Nanobody designs against an aspartate carbamoyltransferase regulatory chain

The target is the regulatory chain of aspartate carbamoyltransferase, an enzyme of pyrimidine synthesis, from Porphyromonadaceae. The site consists mainly of strands and their adjoining loops, mixing hydrophobic side chains with polar and charged ones.

Target sequence: MNKDKMLVEAIRDGIVLDHIPAEKLFQIVALLHLDELSTPVTIGNNLLSARQERKGIIKMAGHFVSAEEIDKIALLAPNVHLNVIRDYQVVEKRKVSLPSEIHGLVRCSNPKCITNAEPMQTFFHTSIEETKGAKAVLECHYCGRKTRAEEAELL

Starting nanobody sequence: EVQLVESGGGLVQPGGSLRLSCAASGFTLSLYDMGWFRQAPGQEREFVALINSVDGDIDYSDSARGRFTISRDNAKNTVYLQMNSLKPEDTGVYFCAAATGFASNNQSFVDYWGQGTQVTVSS

Predicted complex (target, then binder):
């Protein structure tokens, strides 16, 4: 037991995000507007693993994330683990992943794309680019511009 | 009603081996990250090994790497720690740990602890 005896309390209902790259943690905090919550939020960052990788964890009591928010998390930090907690137990645990179609979440990087000239939703198709270690690629539905998911500009 | 019960500890000579077991009840083990910590007399509890529930990734402390093996049997709701080439500095109480989301080997994020099993390595 830690000599301070400070334990992070288990949550009854909510979300735990785990395996967050340390450099992405505060972007996820901002994305989810966690600074605006009044229910308990526990944040740990720069936690050194045995493999000497720095990781973060976020525990949100009484708060759940939408499918849109999950997609935004997957764009920022693929392979984050999502845990859904009900009545103090994990009821769902998975890696976040991008859906095959992304609507209204990403700005097209092509300045000539119609979505940058007109008031319309952006639309991207996701794929895996094998030549770059199976990294996710977003292809704009309207102009065909391909952008790596990690470089995408979120709206 | 969640319980973690360790067994398999004991007295062993340096160079020997022990296999620790942790029987879990009251939750689905496959949905939790599972690990082992240990505490020597007068020392703080320290990380030994972790197995991730999502992808099965395994982390070891520097002192355990190469000598200890964590594994689990989801059908038996049980986690194991195979300890080989034991040294006197491995002496301590070994605790099973379960965590909902356990990104690193940080005991502050453990949700459930077992009561521990004593391992003593003496010459």
């Amino acid at each position: 037991m830690n000599k301070d005896k400070m334990l992070v309390e288990a949550i009854r209902d909510g979300i735990v995000l785990d395996h967050i790259p340390a450099e992405k943690l505060f972007q996820i905090v901002a994305l989810l507007h966690l600074d605006e919550l009044s229910t308990p939020v526990t944040i740990g960052n720069n936690l050194l693993s045995a493999r000497q990788e720095r990781k973060g964890i976020i525990k949100m009591a009484g708060h759940f994330v939408s499918a849109e928010e999950i997609d935004k998390i997957a764009l920022l930090a693929p392979n984050v683990h999502l845990n859904v907690i009900r009545d103090y137990q994990v009821v769902e645990k998975r890696k976040v992943s991008l859906p095959s179609e992304i609507h209204g979440l990403v700005r097209c990087s092509n300045p000539k794309c119609i979505t940058n000239a007109e008031p319309m939703q952006t639309f991207f198709h996701t794929s895996i680019e094998e030549t770059k270690g199976a990294k996710a690629v977003l292809e704009c539905h309207y102009c065909g511009r391909k952008t790596r998911a990690e470089e995408a500009e979120l709206l | 009603e969640v319980q973690l019960v360790e067994s398999g500890g004991g007295l062993v000579q340096p160079g020997g081996s022990l296999r620790l077991s942790c029987a879990a009840s009251g939750f689905t083990l496959s949905l939790y990250d599972m690990g082992w910590f240990r505490q020597a007399p007068g020392q703080e509890r320290e990380f030994v090994a972790l197995i991730n529930s999502v992808d099965g990734d395994i982390d070891y402390s520097d002192s355990a790497r190469g000598r200890f093996t964590i594994s689990r049997d989801n059908a038996k709701n049980t986690v194991y720690l195979q300890m080989n080439s034991l040294k006197p500095e491995d002496t301590g109480v070994y605790f099973c740990a379960a965590a909902t989301g356990f990104a690193s080997n940080n005991q502050s994020f453990v949700d459930y602890w077992g009561q521990g099993t004593q391992v003593t390595v003496s010459s």

Residues are numbered sequentially along each chain, not by an antibody convention, and the binder's three recognition loops are called CDR1, CDR2 and CDR3. Every structure and every change in binding described here is a prediction, not a measurement. Each variant is made from the best so far, called the working design, and ranked against it.

1. Problem: How does the binder fare with I58T in CDR2? Solution: The mutation is favored by the calculation. Binder Ile58 only grazes target Arg51, whereas Thr58 hydrogen-bonds to it through its backbone. Since the bond does not use the new hydroxyl, the smaller, more polar side chain may help by letting the main chain settle differently. I58T enters the working design.

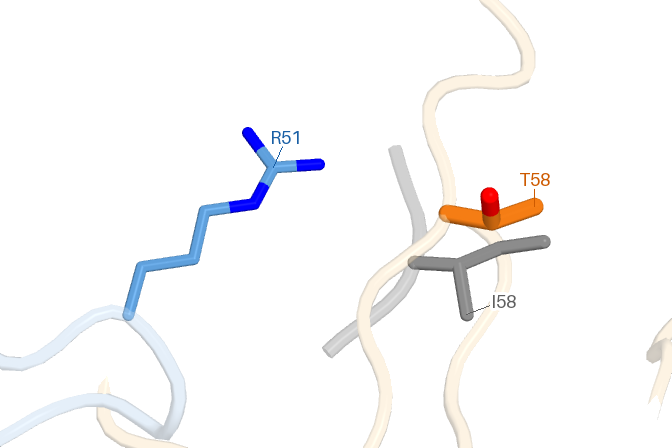
I58T beside target Arg51, with the old side chain in gray, the new one in orange and the target in blue. Each close-up shows one of several predicted models, with close polar atoms joined by dashes; a bond that most other predictions lack is treated as absent in the text.

2. Problem: What follows from D59Y/S104F/N105S/D111Q, spanning CDR2 and CDR3? Solution: The ranking is about the same, so the working design stands. Binder Tyr59 stays against target Ala50 but cannot keep the aspartate's salt bridge to Arg51. Binder residue 104 moves from target Leu47 to Ser49, and residue 105 loses its faint contacts. Binder Gln111 meets target Met6 and bonds to the Tyr88 backbone. Gains and losses may cancel, though the individual effects cannot be separated.

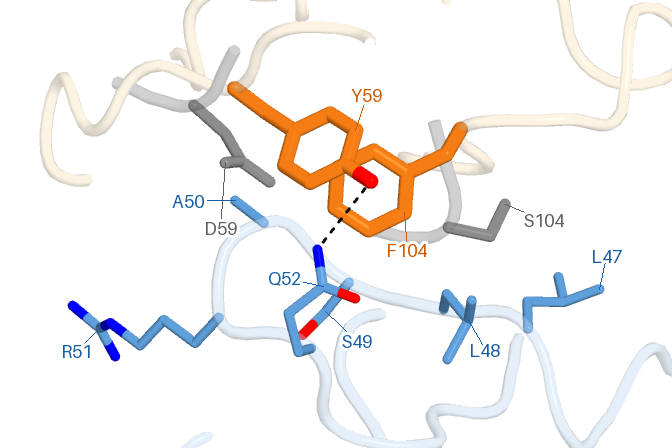
D59Y and S104F along the target stretch from Leu47 to Gln52.

3. Problem: What does N52D, exchanging an amide for an acid in CDR2, do? Solution: The calculation favors it, and the working design takes it on. Both side chains hydrogen-bond to target His19, but a carboxylate may be the better acceptor and may suit this lysine-rich site. Elsewhere, binder Leu31 gains a backbone hydrogen bond to target Lys93, and binder Asp59 trades its salt bridge with target Arg51 for a hydrogen bond to Gln52. Part of the benefit could therefore be indirect.

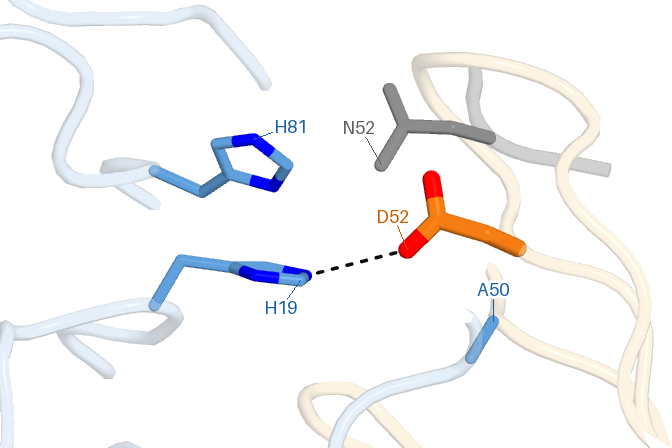
N52D with target His19, Ala50 and His81.

4. Problem: How does T58V, replacing a hydroxyl with a methyl, rank? Solution: The calculation has no clear preference, and binder Thr58 stays. Either residue merely brushes target Ala50 in this comparison, which suggests that the hydroxyl itself contributes little.

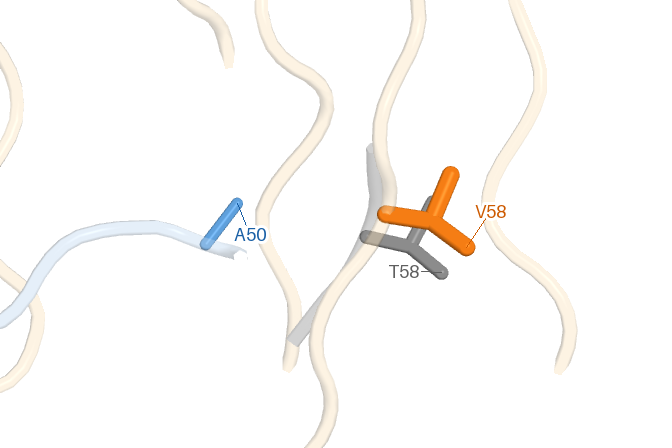
T58V near target Ala50.

5. Problem: What is the effect of S104G in CDR3? Solution: It is disfavored by the calculation and is dropped. Binder Ser104 shares a main-chain hydrogen bond with target Leu48, while Gly104 makes no lasting contact. Neighboring Asn105 lets go of target Asn46 and Leu47, and binder Leu31 loses its bond to target Lys93. Phenylalanine is tolerated here among the mutations of design 2, so glycine's flexibility is a likelier cause than the missing hydroxyl.

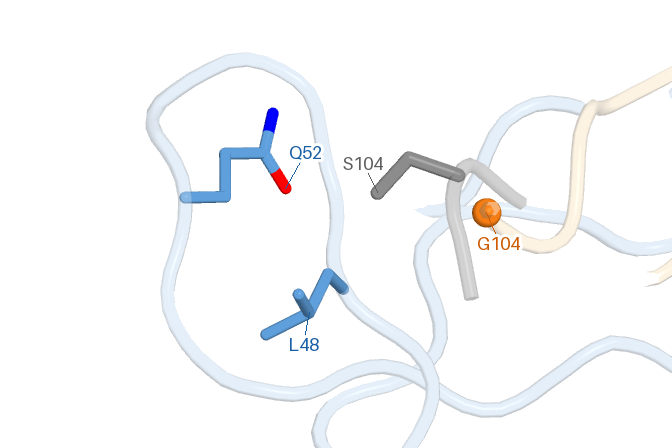
S104G with target Leu48 and Gln52.

6. Problem: What happens when Q107R adds a positive charge to CDR3? Solution: The design ranks about level and is not kept. Binder Gln107 has no consistent partner, whereas Arg107 forms a salt bridge with target Asp4. An ion pair so near the chain's end may barely repay the cost of ordering both partners and displacing their water.

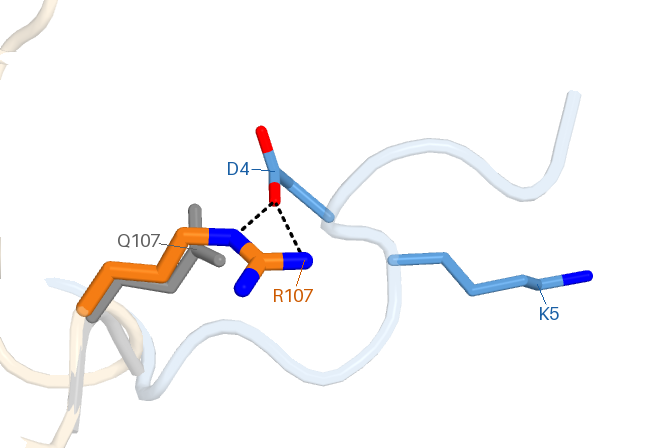
Q107R with target Asp4 and Lys5.

7. Problem: How does the CDR1 mutation F27L fare? Solution: It is neither favored nor disfavored, so binder Phe27 remains. Both the aromatic ring and the smaller leucine make only glancing contact with target Gln89, apparently leaving little at stake.

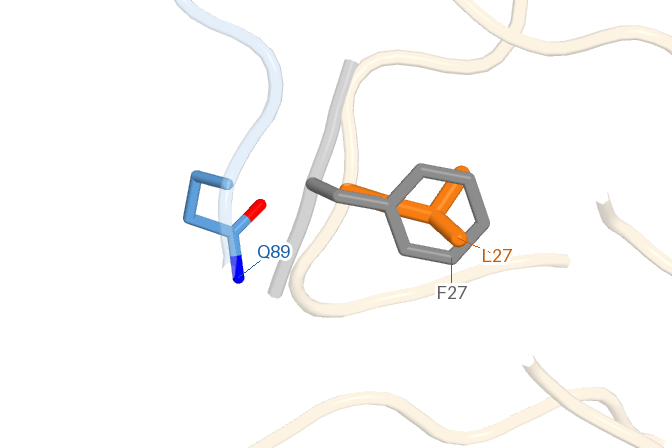
F27L beside target Gln89.

8. Problem: What comes of removing a CDR2 charge with D59S? Solution: The ranking hardly moves, and the working design is unchanged. Like the aspartate, binder Ser59 rests against target Ala50 and hydrogen-bonds to Gln52. A neutral hydroxyl can supply that bond, so the charge seems dispensable.

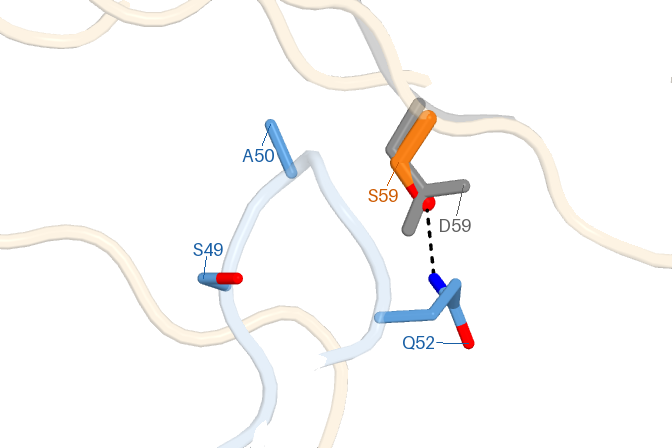
D59S with target Ser49, Ala50 and Gln52.

9. Problem: Where does L31F/D57E/G101D/N106D, altering all three loops, rank? Solution: The set is strongly disfavored by the calculation and is discarded. Binder Phe31 spreads across target Val90, Val91 and Lys93, binder Glu57 adds a salt bridge to target Arg51, and binder residue 106 stays on target Leu47. However, where binder Gly101 makes little contact, Asp101 presses against target Val16, Asp18 and Ile57. Binder Thr100 also loses target Val16, and binder Phe109 loses target Gly44. Placing an acid among hydrophobic groups and beside another acid is a plausible cost, but no design tests G101D alone.

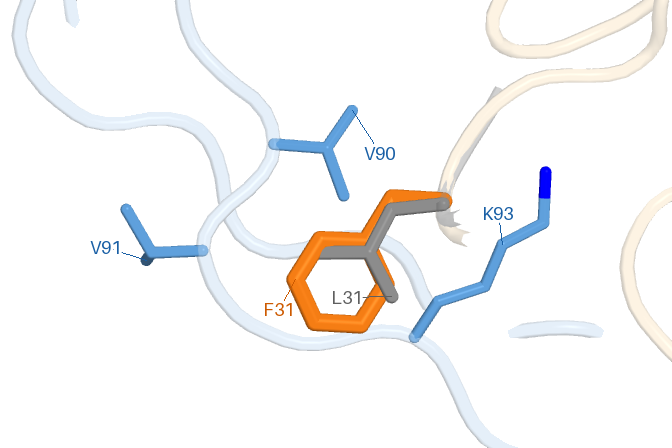
L31F with target Val90, Val91 and Lys93.

10. Problem: What does a larger CDR2 side chain, V54Y, do? Solution: The result is roughly a tie, and binder Val54 stays. Tyrosine keeps the valine's contacts with target His81, Lys93 and Lys95 and reaches Arg94 too. Meanwhile, the salt bridges from binder Asp33 to target Lys93 and from binder Asp55 to target Lys95 disappear, perhaps offsetting the added surface.

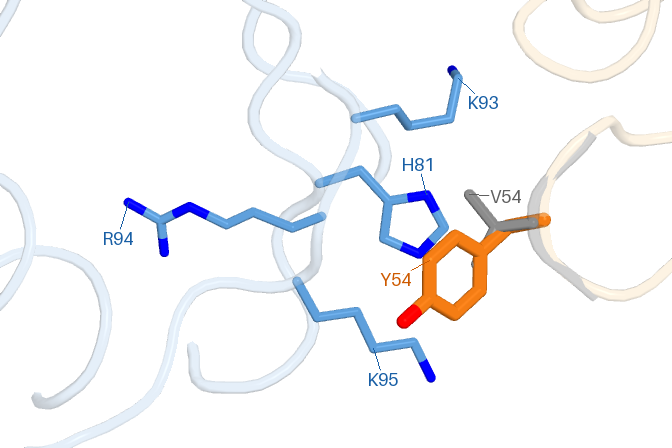
V54Y among target His81, Lys93, Arg94 and Lys95.

11. Problem: How does T58V/T100R/F102W/D111Q compare with the working design? Solution: The calculation disfavors it by a wide margin, and nothing carries forward. Binder Thr100 sits against target Val16 and Val90, with its backbone bonded to Lys93. Arg100 instead lies against target Ala10 and Ile85 and bonds to the Ile11 and Tyr88 backbones, and the nanobody shifts on the site. The backbone bond of binder residue 102 switches from target Lys55 to Asp18, while binder Gln111 gives up the salt bridge to target Lys59. T58V alone is neutral, so the CDR3 mutations are the likelier cause, possibly through arginine's length.

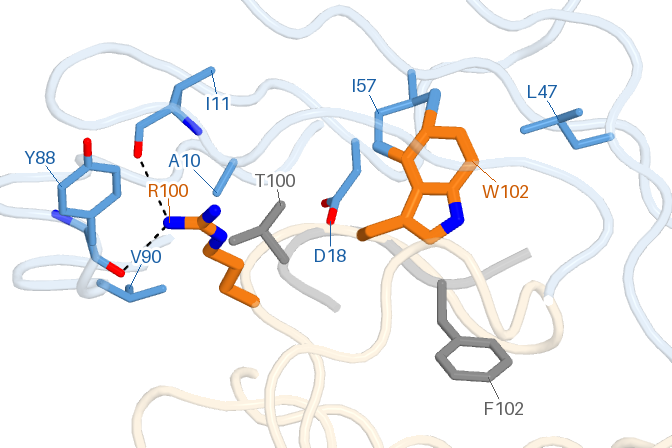
T100R and F102W with target residues including Ala10, Asp18, Tyr88 and Val90.

12. Problem: What is the outcome of T100N by itself? Solution: It is heavily disfavored by the calculation, so binder Thr100 is retained. Asn100 touches target Ile85 and Val90 but loses Val16 and the backbone bond to Lys93. Binder Leu31 loses its own bond to that lysine as well. Threonine's compact, branched shape may hold the main chain in an arrangement that asparagine does not support.

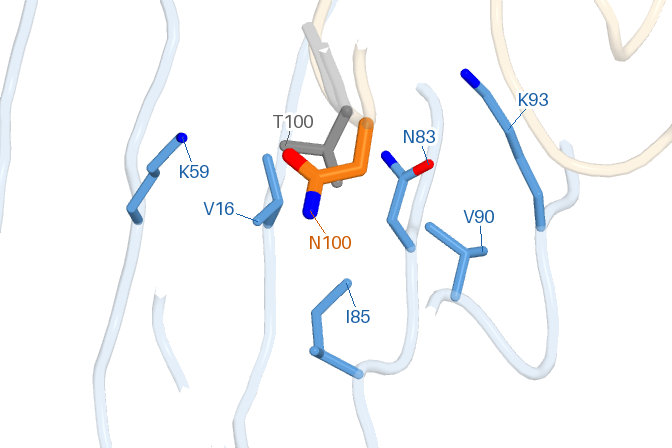
T100N with target residues including Val16, Ile85, Val90 and Lys93.

13. Problem: What results from D52L/D57Y/F109T/Y112I in CDR2 and CDR3? Solution: This design is sharply disfavored by the calculation and is set aside. Binder Phe109 covers target Thr42, Gly44, Leu47 and Ile57, a patch that the small Thr109 scarcely reaches. Binder Ile112 loses the tyrosine's contact with target Ala10 and its bond to the Tyr88 backbone. Binder Leu52 and Tyr57 both settle against target Ala50, and the bond to His19 goes. Lost aromatic packing is a reasonable explanation, although the removal of acids from CDR2 may also matter.

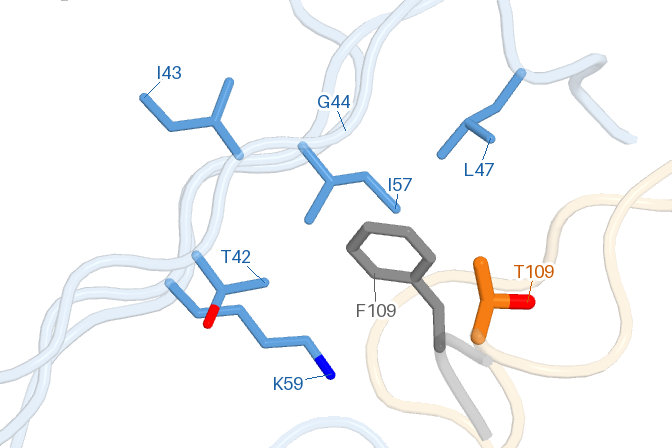
F109T with target residues including Thr42, Gly44, Leu47 and Ile57.

14. Problem: How does S108D in CDR3 affect the ranking? Solution: It makes little difference and is not adopted. Binder Ser108 hydrogen-bonds to the backbones of target Met6 and Val8, whereas Asp108 leans on target Leu7. This loop near the target's terminus may be pliable enough to accept either arrangement.

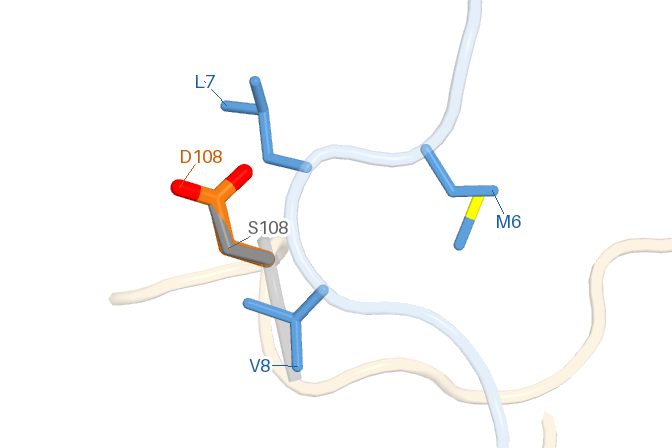
S108D beside target Met6, Leu7 and Val8.

15. Problem: What happens when T100E puts an acid into CDR3? Solution: The calculation rates it about equal, and binder Thr100 stays. Glu100 leaves target Val16 but lies along Ile85 and Val90, forms a salt bridge with Lys59 and keeps the backbone bond to Lys93. Both asparagine and arginine lose that bond, so preserving the main-chain geometry may matter more than matching threonine's size.

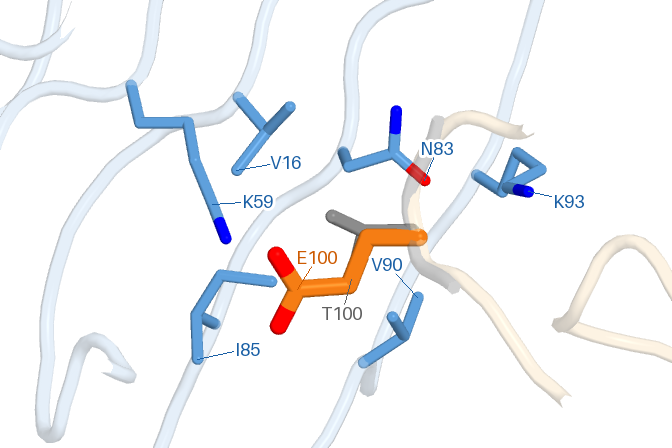
T100E with target residues including Lys59, Ile85, Val90 and Lys93.

16. Problem: How does G26S/D52E/V54N/D59L, in CDR1 and CDR2, fare? Solution: It is favored by the calculation and becomes the working design. Binder Ser26 keeps the glycine's backbone bond to target Gln89. Binder Glu52 leaves target His19 to bond with the Ala50 backbone. Binder Asn54 hydrogen-bonds to target His81 while giving up contact with Lys93 and Lys95, and binder Leu59 lies against target Ala50 and Gln52. Elsewhere, binder Ser104 gains hydrogen bonds to target Leu48 and Gln52, and binder Asp33 loses its salt bridge to target Lys93. Better-matched polar contacts may explain the gain, but no single mutation can take the credit.

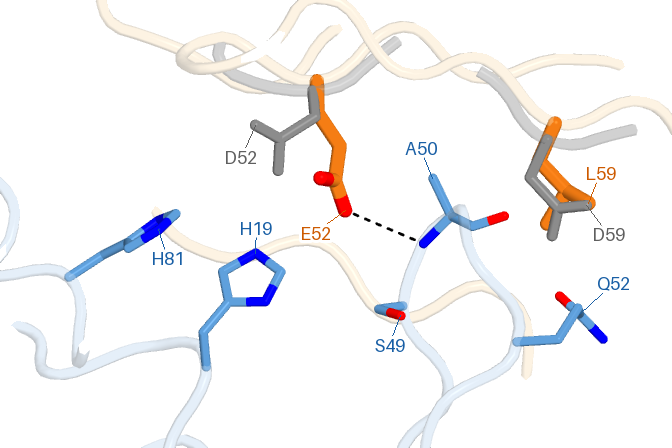
D59L and D52E with target His19, Ser49, Ala50, Gln52 and His81.

Design 16 ranks best overall. It differs from the start by G26S/N52E/V54N/I58T/D59L, is strongly favored over it by the calculation, and has a confidently predicted interface.

Final nanobody sequence: EVQLVESGGGLVQPGGSLRLSCAASSFTLSLYDMGWFRQAPGQEREFVALIESNDGDTLYSDSARGRFTISRDNAKNTVYLQMNSLKPEDTGVYFCAAATGFASNNQSFVDYWGQGTQVTVSS

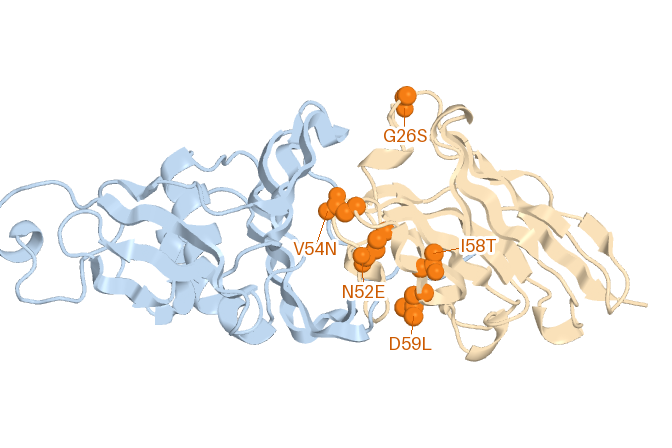
The final complex, with the target in pale blue, the binder in pale orange and the side chains that differ from the start as orange spheres.

The predictions favor a binder whose CDR3 holds its main chain against the target's strands. Binder position 100 does best with threonine or glutamate, both of which touch target Val90 and preserve the backbone bond to Lys93. Binder Leu31 and Tyr32 support the same region from CDR1. Serine suits binder position 104, where it bonds to target Leu48 and Gln52. The best design also keeps aromatic Phe109 over target Leu47 and Ile57, and aromatic Tyr112 by target Ala10 and Tyr88, though the evidence for these binder residues comes from combined mutations.

In CDR2, the predictions favor an acid at position 52 and threonine or valine over isoleucine at 58. As part of a group, they also favor a polar Asn54 facing target His81 and a hydrophobic Leu59 against target Ala50 and Gln52. They argue against glycine at binder position 104 and asparagine at 100 and, less certainly, against arginine at 100, an acid at 101 and removal of the rings at 109 and 112. An added salt bridge or a larger side chain is not enough by itself to improve predicted binding.